Interviewer: How does a nanobody cover a patch of helices and loops where greasy side chains lie among polar and charged ones? That is the problem posed by this bacterial HTH cro/C1-type domain-containing protein.

The target sequence is: MGEMKLGSRIRELREQMGLSQAQLASHAHVSQGYLCQLEREEVKNPSAAILLRLASSLYVDPHELLDAAGYTPVRSVSRKGGNNYEAKVDPDLLKFLADLSQEQQRYILLLLESMEQRLDTLPKR

The starting nanobody is: EVQLVESGGGLVQTGDSLRLSCAASGSNVGNSDMAWFRQAPGKQRELVARVWSDGTLLYADFAKVRFTISRDTAKQTVYLQMSSLRPEDTAVYYCAVGYGYLPYWGQGTQVTVSS

Here is the predicted structure of the unmutated complex.
Amino acid sequence: MGEMKLGSRIRELREQMGLSQAQLASHAHVSQGYLCQLEREEVKNPSAAILLRLASSLYVDPHELLDAAGYTPVRSVSRKGGNNYEAKVDPDLLKFLADLSQEQQRYILLLLESMEQRLDTLPKR
Amino acid sequence: EVQLVESGGGLVQTGDSLRLSCAASGSNVGNSDMAWFRQAPGKQRELVARVWSDGTLLYADFAKVRFTISRDTAKQTVYLQMSSLRPEDTAVYYCAVGYGYLPYWGQGTQVTVSS
Repeated sequence: MGEMKLGSRIRELREQMGLSQAQLASHAHVSQGYLCQLEREEVKNPSAAILLRLASSLYVDPHELLDAAGYTPVRSVSRKGGNNYEAKVDPDLLKFLADLSQEQQRYILLLLESMEQRLDTLPKR
Repeated sequence: EVQLVESGGGLVQTGDSLRLSCAASGSNVGNSDMAWFRQAPGKQRELVARVWSDGTLLYADFAKVRFTISRDTAKQTVYLQMSSLRPEDTAVYYCAVGYGYLPYWGQGTQVTVSS
């Protein structure tokens, strides 16, 4: 099959769901005009947060939209291991995350995965 | 962990009614966006009806007159009442929920409508 661009994929998914642009825009908390431009491939750098909201409204894995928009991570954050995670994590970050709901934590994780390139520019020491 | 179990499918005749049920497990899943989809042989999965967390409903055009979605939040269950069934409604019907920005799907229940 041919390569699917981000805007074309969003339009295809929206139409499969039987949603108008107004309905999708309302539930994803974006303007209808912005969604129209996005579907026409007129938005150059759509934010990861908007793509996460669209994916949720469209019942698709958000990585499908993030990858199409060029948010493919250079390296994934590890989600498990045999080591003690608490010893490897900044304690202030751990405390902050522990106060969040599971849904809030999943949202943060998806945003961090989409921003992995920025993390790679920080010193590892 | 989110799990969805559909039930209520079966073999019926044109003009019959069926009520599908989808029981969800998991904390606060019953207040999430929930939907029914269907997939006929050789076709893509398509939306039938959706209930958003705020209670707003959406129906596909083919379903607007003949089908009704409802929800029992306390039981974490969503229903699809199907009336005046036609052979073209033959499909596997799937329940779906959006939780944690990911879609979760049931295993599906078969509905077969004979002439």

Designer: It has to bury nonpolar surface without stranding hydrogen-bonding groups. All the structures and binding outcomes here are computed, not measured. Numbering runs sequentially along each chain, without an antibody scheme.

Interviewer: Does the variant with D33V, W52I and P103F bind less well than the starting nanobody?

Designer: Yes, much less well, by prediction. Originally, the backbone of D33 in CDR1 hydrogen-bonds to target Y59, W52 in CDR2 packs against and hydrogen-bonds to target H27, and P103 in CDR3 rests on target Y59 and V60. The variant has no reliable pose, and blame can't be divided. The start remains the working design.

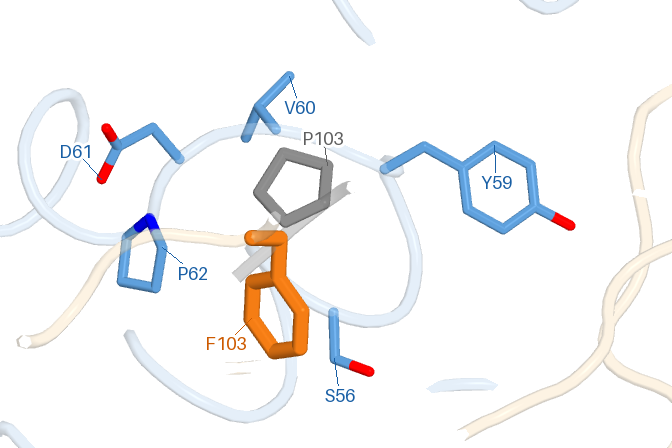
P103F beside target Y59, V60 and P62, with the old side chain gray, the new one orange and target residues blue. Each close-up shows one of several predicted models, with close polar atoms joined by dashes; the text follows the consensus of the predictions, so the two can differ.

Interviewer: I'm curious whether R50K leaves the target bound more firmly.

Designer: No, less firmly in the model. R50, in CDR2, lies against target M17 and Y59 and hydrogen-bonds to the backbone of target S57. Lysine keeps the charge but yields no trustworthy pose, so arginine's reach and flat guanidinium group probably matter.

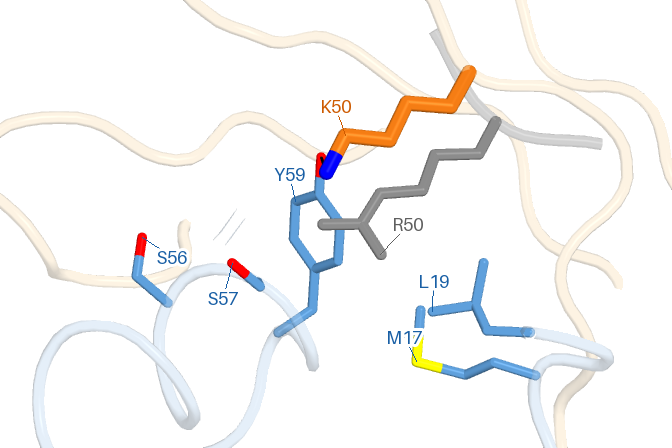
R50K near target M17, S57 and Y59.

Interviewer: Is the variant with Y99V, Y101H and P103T worse at binding?

Designer: Yes, it is predicted to be far worse. In the working design, Y99 touches target E103 and Y101 touches target Y107. Shrinking both tyrosines while losing the proline may cost CDR3 surface and shape, but no dependable pose shows this.

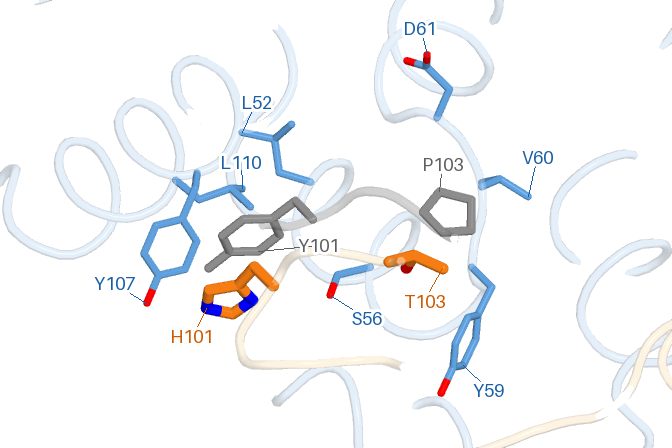
Y101H and P103T near target Y59, V60 and Y107.

Interviewer: Tell me plainly whether D33F helps or harms binding.

Designer: It harms predicted binding badly, leaving the placement uncertain. D33 bonds to target Y59 through its backbone, which phenylalanine also has, so that contact alone doesn't explain the loss. The small acidic side chain may support the local geometry.

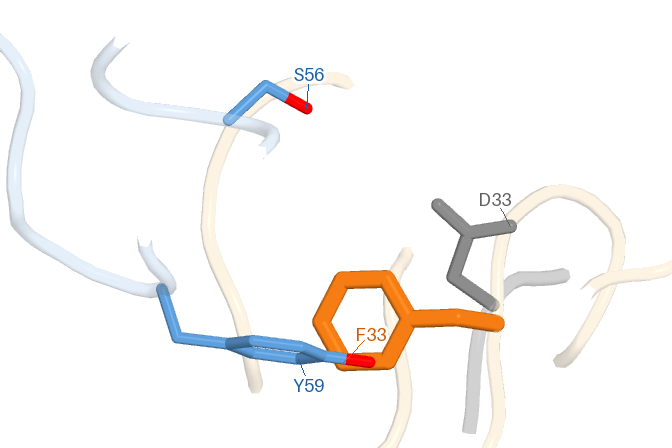
D33F beside target S56 and Y59.

Interviewer: Will Y101W let the nanobody engage the target more strongly?

Designer: No, about as strongly, the model says. The pose shifts, and the larger ring meets target L109 where tyrosine meets Y107. That looks like an even trade, and Y101 stays.

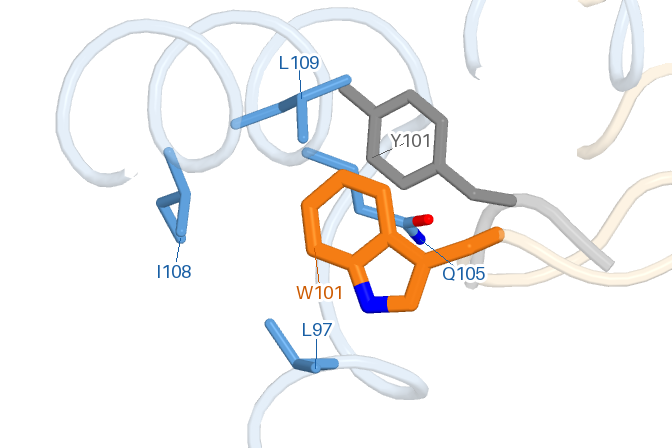
Y101W near target Q105, I108 and L109.

Interviewer: Do L58W, Y99H and P103R together make a better binder?

Designer: No, a worse one by prediction, without a convincing pose. L58, in CDR2, normally sits against target L19. Tryptophan may crowd that spot, and arginine would bring charge to the nonpolar contact with target Y59 and V60, but neither is isolated from Y99H.

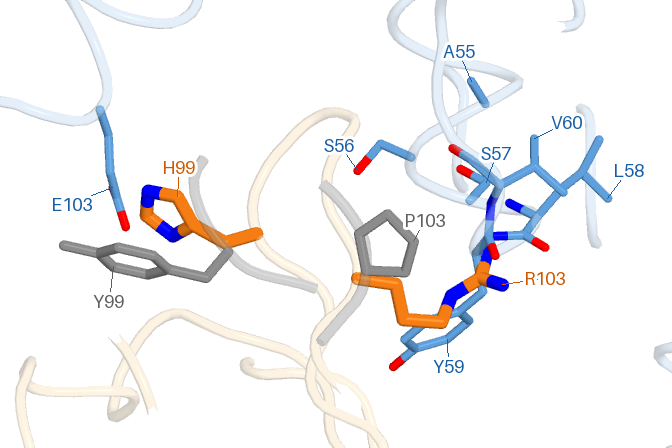
P103R and Y99H near target Y59, V60 and E103.

Interviewer: Does the variant with D33E, L58K and Y104N bind less well?

Designer: Yes, less well in the model, which can't place it with confidence. The mutations lengthen the acid beside target Y59, put a charge by target L19 and remove a CDR3 ring that only grazes target R106. Any of them could contribute.

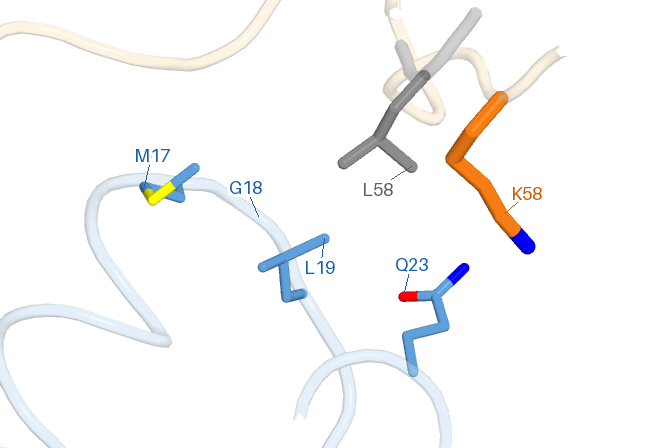
L58K near target M17, L19 and Q23.

Interviewer: Would W52V, Y101L and P103Y leave the target held more firmly?

Designer: No, the computed hold is far weaker, with no settled pose. The binder gives up its rings against target H27 and Y107 and adds a bulky one beside Y59. Both lost packing and crowding are plausible.

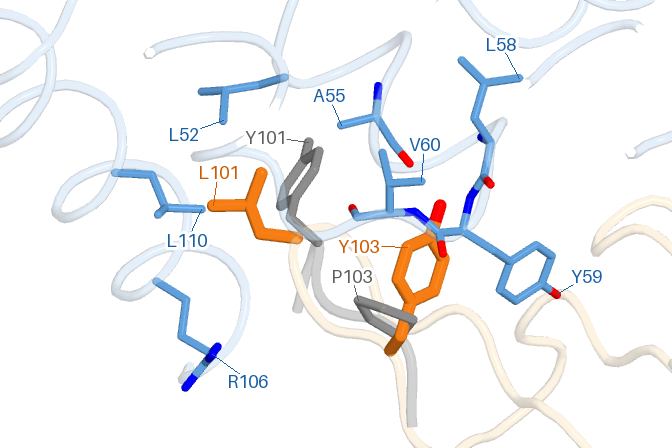
P103Y and Y101L near target Y59, V60 and R106.

Interviewer: Is the G98S variant worse at binding?

Designer: No, it is predicted to be better. This CDR3 glycine hardly reaches target Y59, whereas serine packs against it and hydrogen-bonds to target S56. A small hydroxyl seems well suited to the polar edge of that ring's surroundings. The pose shifts, and binder Y104 gains a hydrogen bond to target Q104. G98S joins the working design.

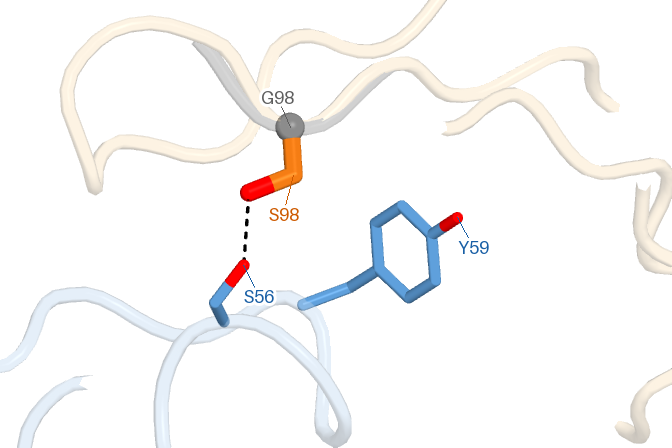
G98S beside target S56 and Y59.

Interviewer: Plainly, does G100L help or harm?

Designer: Neither, really, by prediction. The CDR3 glycine just brushes target Q104, while leucine reaches the target's F96 and L100, and binder Y101 picks up target Y107. The contacts don't explain why the extra packing brings no gain. The mutation isn't kept.

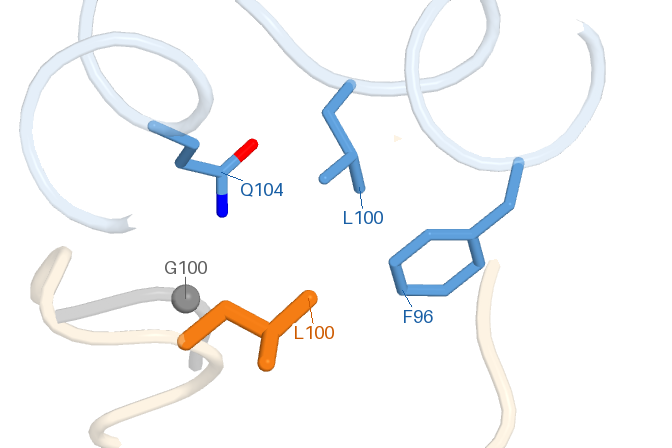
Binder G100L near the target's F96, L100 and Q104.

Interviewer: Will S27P make the engagement stronger?

Designer: No, it is modelled as about equally strong. Neither residue makes lasting target contact from this CDR1 position. Binder S98 gains a hydrogen bond to the backbone of target S56, but the working design stays unchanged.

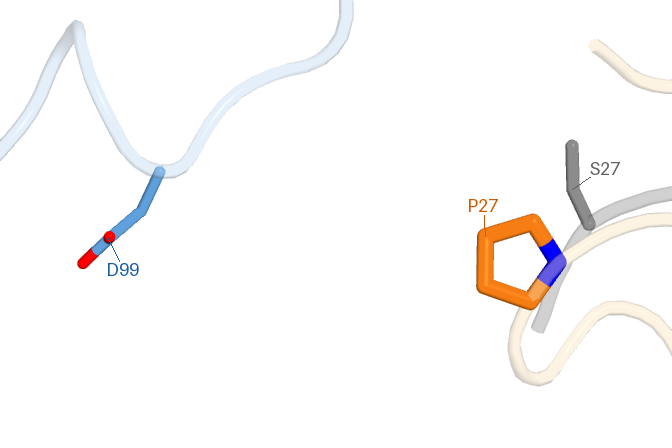
S27P with target D99.

Interviewer: Do W52F, G100L and L102G make this a better binder?

Designer: Yes, a far better one by prediction. The pose shifts, and binder L100 now nestles against target R53, Q105, R106 and L109, where the polar residues' carbon stems can also cover a leucine. Binder L102 has been packing against target D61, Q104 and Y107, while glycine only skims V60 and P62. F52 keeps the tryptophan's contact with target H27 but drops S26. Binder D33 and M34 gain hydrogen bonds to target Y59, and Y104 loses its bond to Q104.

Since G100L alone is neutral, removing bulk at 102 may let the loop seat the leucine differently, though W52F could contribute too. All three are carried forward.

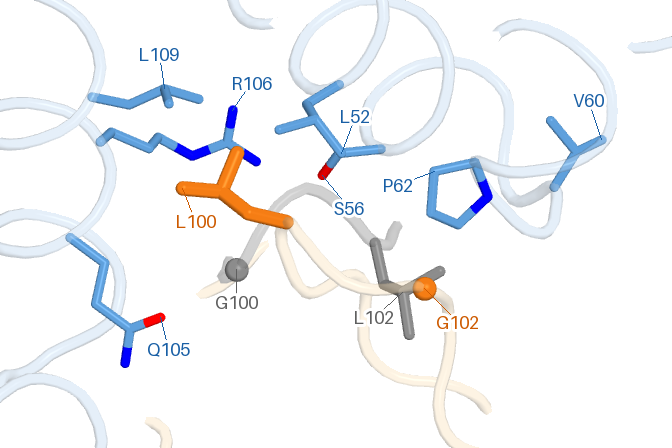
G100L and L102G near target V60, P62, Q105, R106 and L109.

Interviewer: Does the variant with A35M, R50Q and L58N bind less well than this working design?

Designer: Yes, much less well in the model, with no credible pose. A35, in CDR1, lies against target Y59, where methionine may not fit. Glutamine lacks arginine's reach toward target S57, and asparagine is a polar partner for target L19. Their effects can't be separated.

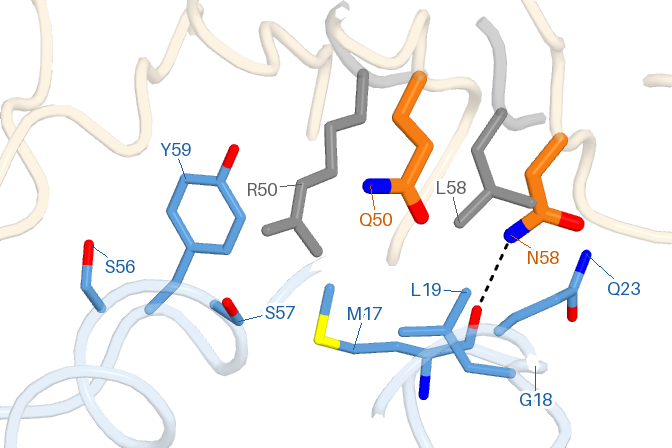
R50Q and L58N near target M17, L19, S57 and Y59.

Interviewer: I wonder whether A96F tightens the hold.

Designer: No, it greatly loosens the predicted hold, and the pose becomes unreliable. A96, at the base of CDR3, already touches target Y59. A phenyl ring probably takes the space that the tyrosine needs.

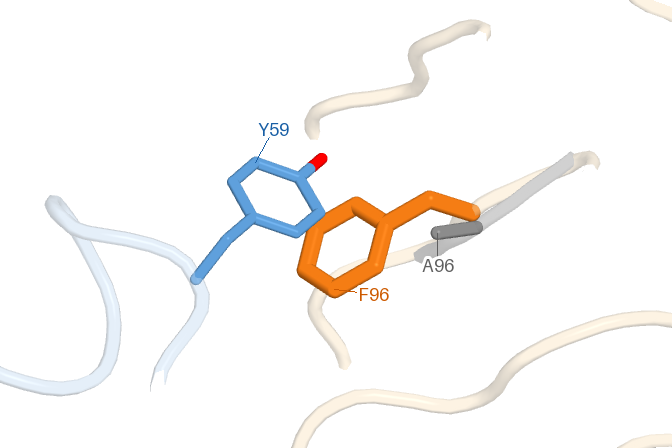
Binder A96F beside target Y59.

Interviewer: Is the variant with Y99T, L100V and P103M worse at binding?

Designer: Yes, far worse as computed, and its placement is uncertain. Y99 now only grazes target S56 and Q102. Valine may fall short of target L109 and its neighbors, and methionine removes the proline's rigidity beside Y59, but neither is tested alone.

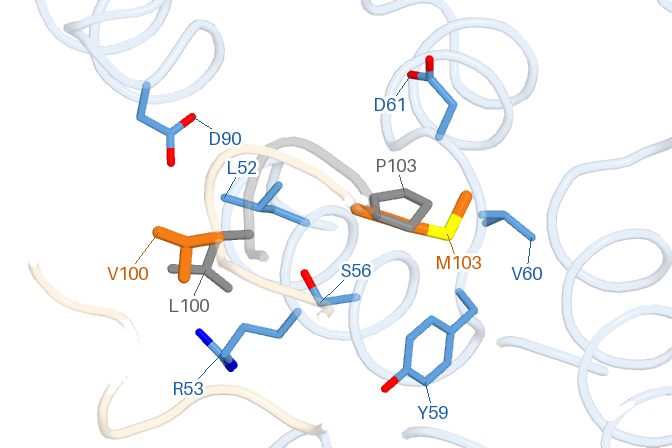
L100V and P103M near target R53, Y59 and V60.

Interviewer: Do A35M, L58Y and V97M help or harm?

Designer: They harm predicted binding severely, leaving no dependable pose. A35 and, marginally, CDR3's V97 touch target Y59, while L58 meets target L19. Every replacement is larger, so crowding is a reasonable guess.

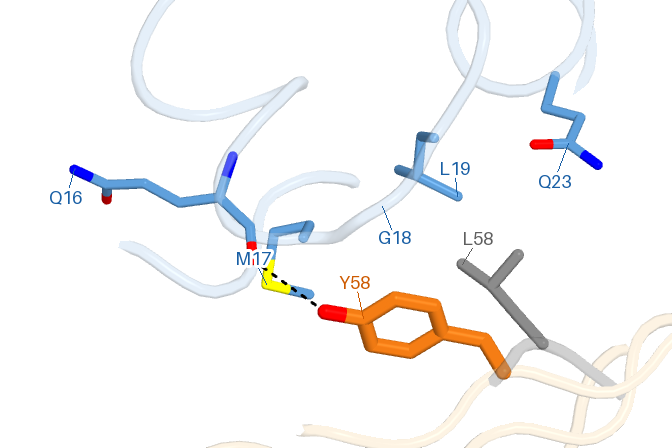
L58Y near target M17, L19 and Q23.

Interviewer: Which design comes out best overall?

Designer: The one carrying W52F, G98S, G100L and L102G. It is predicted to bind far better than the start, with a confidently modelled interface.

Its sequence is: EVQLVESGGGLVQTGDSLRLSCAASGSNVGNSDMAWFRQAPGKQRELVARVFSDGTLLYADFAKVRFTISRDTAKQTVYLQMSSLRPEDTAVYYCAVSYLYGPYWGQGTQVTVSS

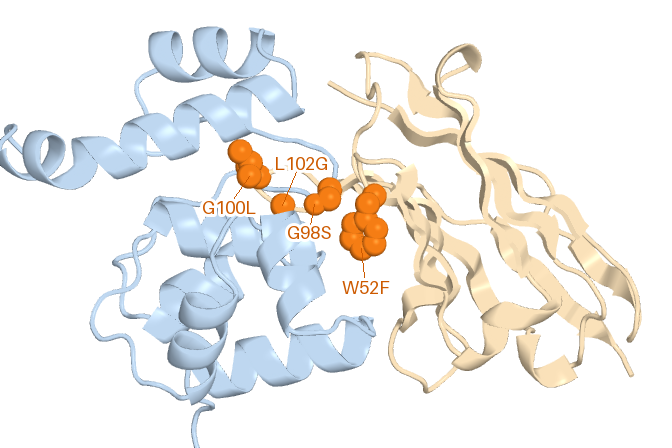
The final complex, with the target pale blue, the binder pale orange and side chains that differ from the start as orange spheres.

Interviewer: What does this target want from a binder?

Designer: The predictions favor a close-fitting cradle for target Y59: compact A35, A96 and P103, hydrogen bonds from D33 and the M34 backbone, and a small hydroxyl at 98 that also reaches target S56. They favor arginine at 50, spanning target M17, S57 and Y59. Framework F37 and L47 cover target M17, L58 meets target L19, and an aromatic ring at 52 meets target H27. Leucine at 100 suits the patch around target R106 and L109 when accompanied by G102 and F52.

They argue against bulky rings at 33 or 96, and against lysine at 50. Every variant replacing A35, L58 or P103 also fares worse, though always alongside other mutations, so that warning is less certain.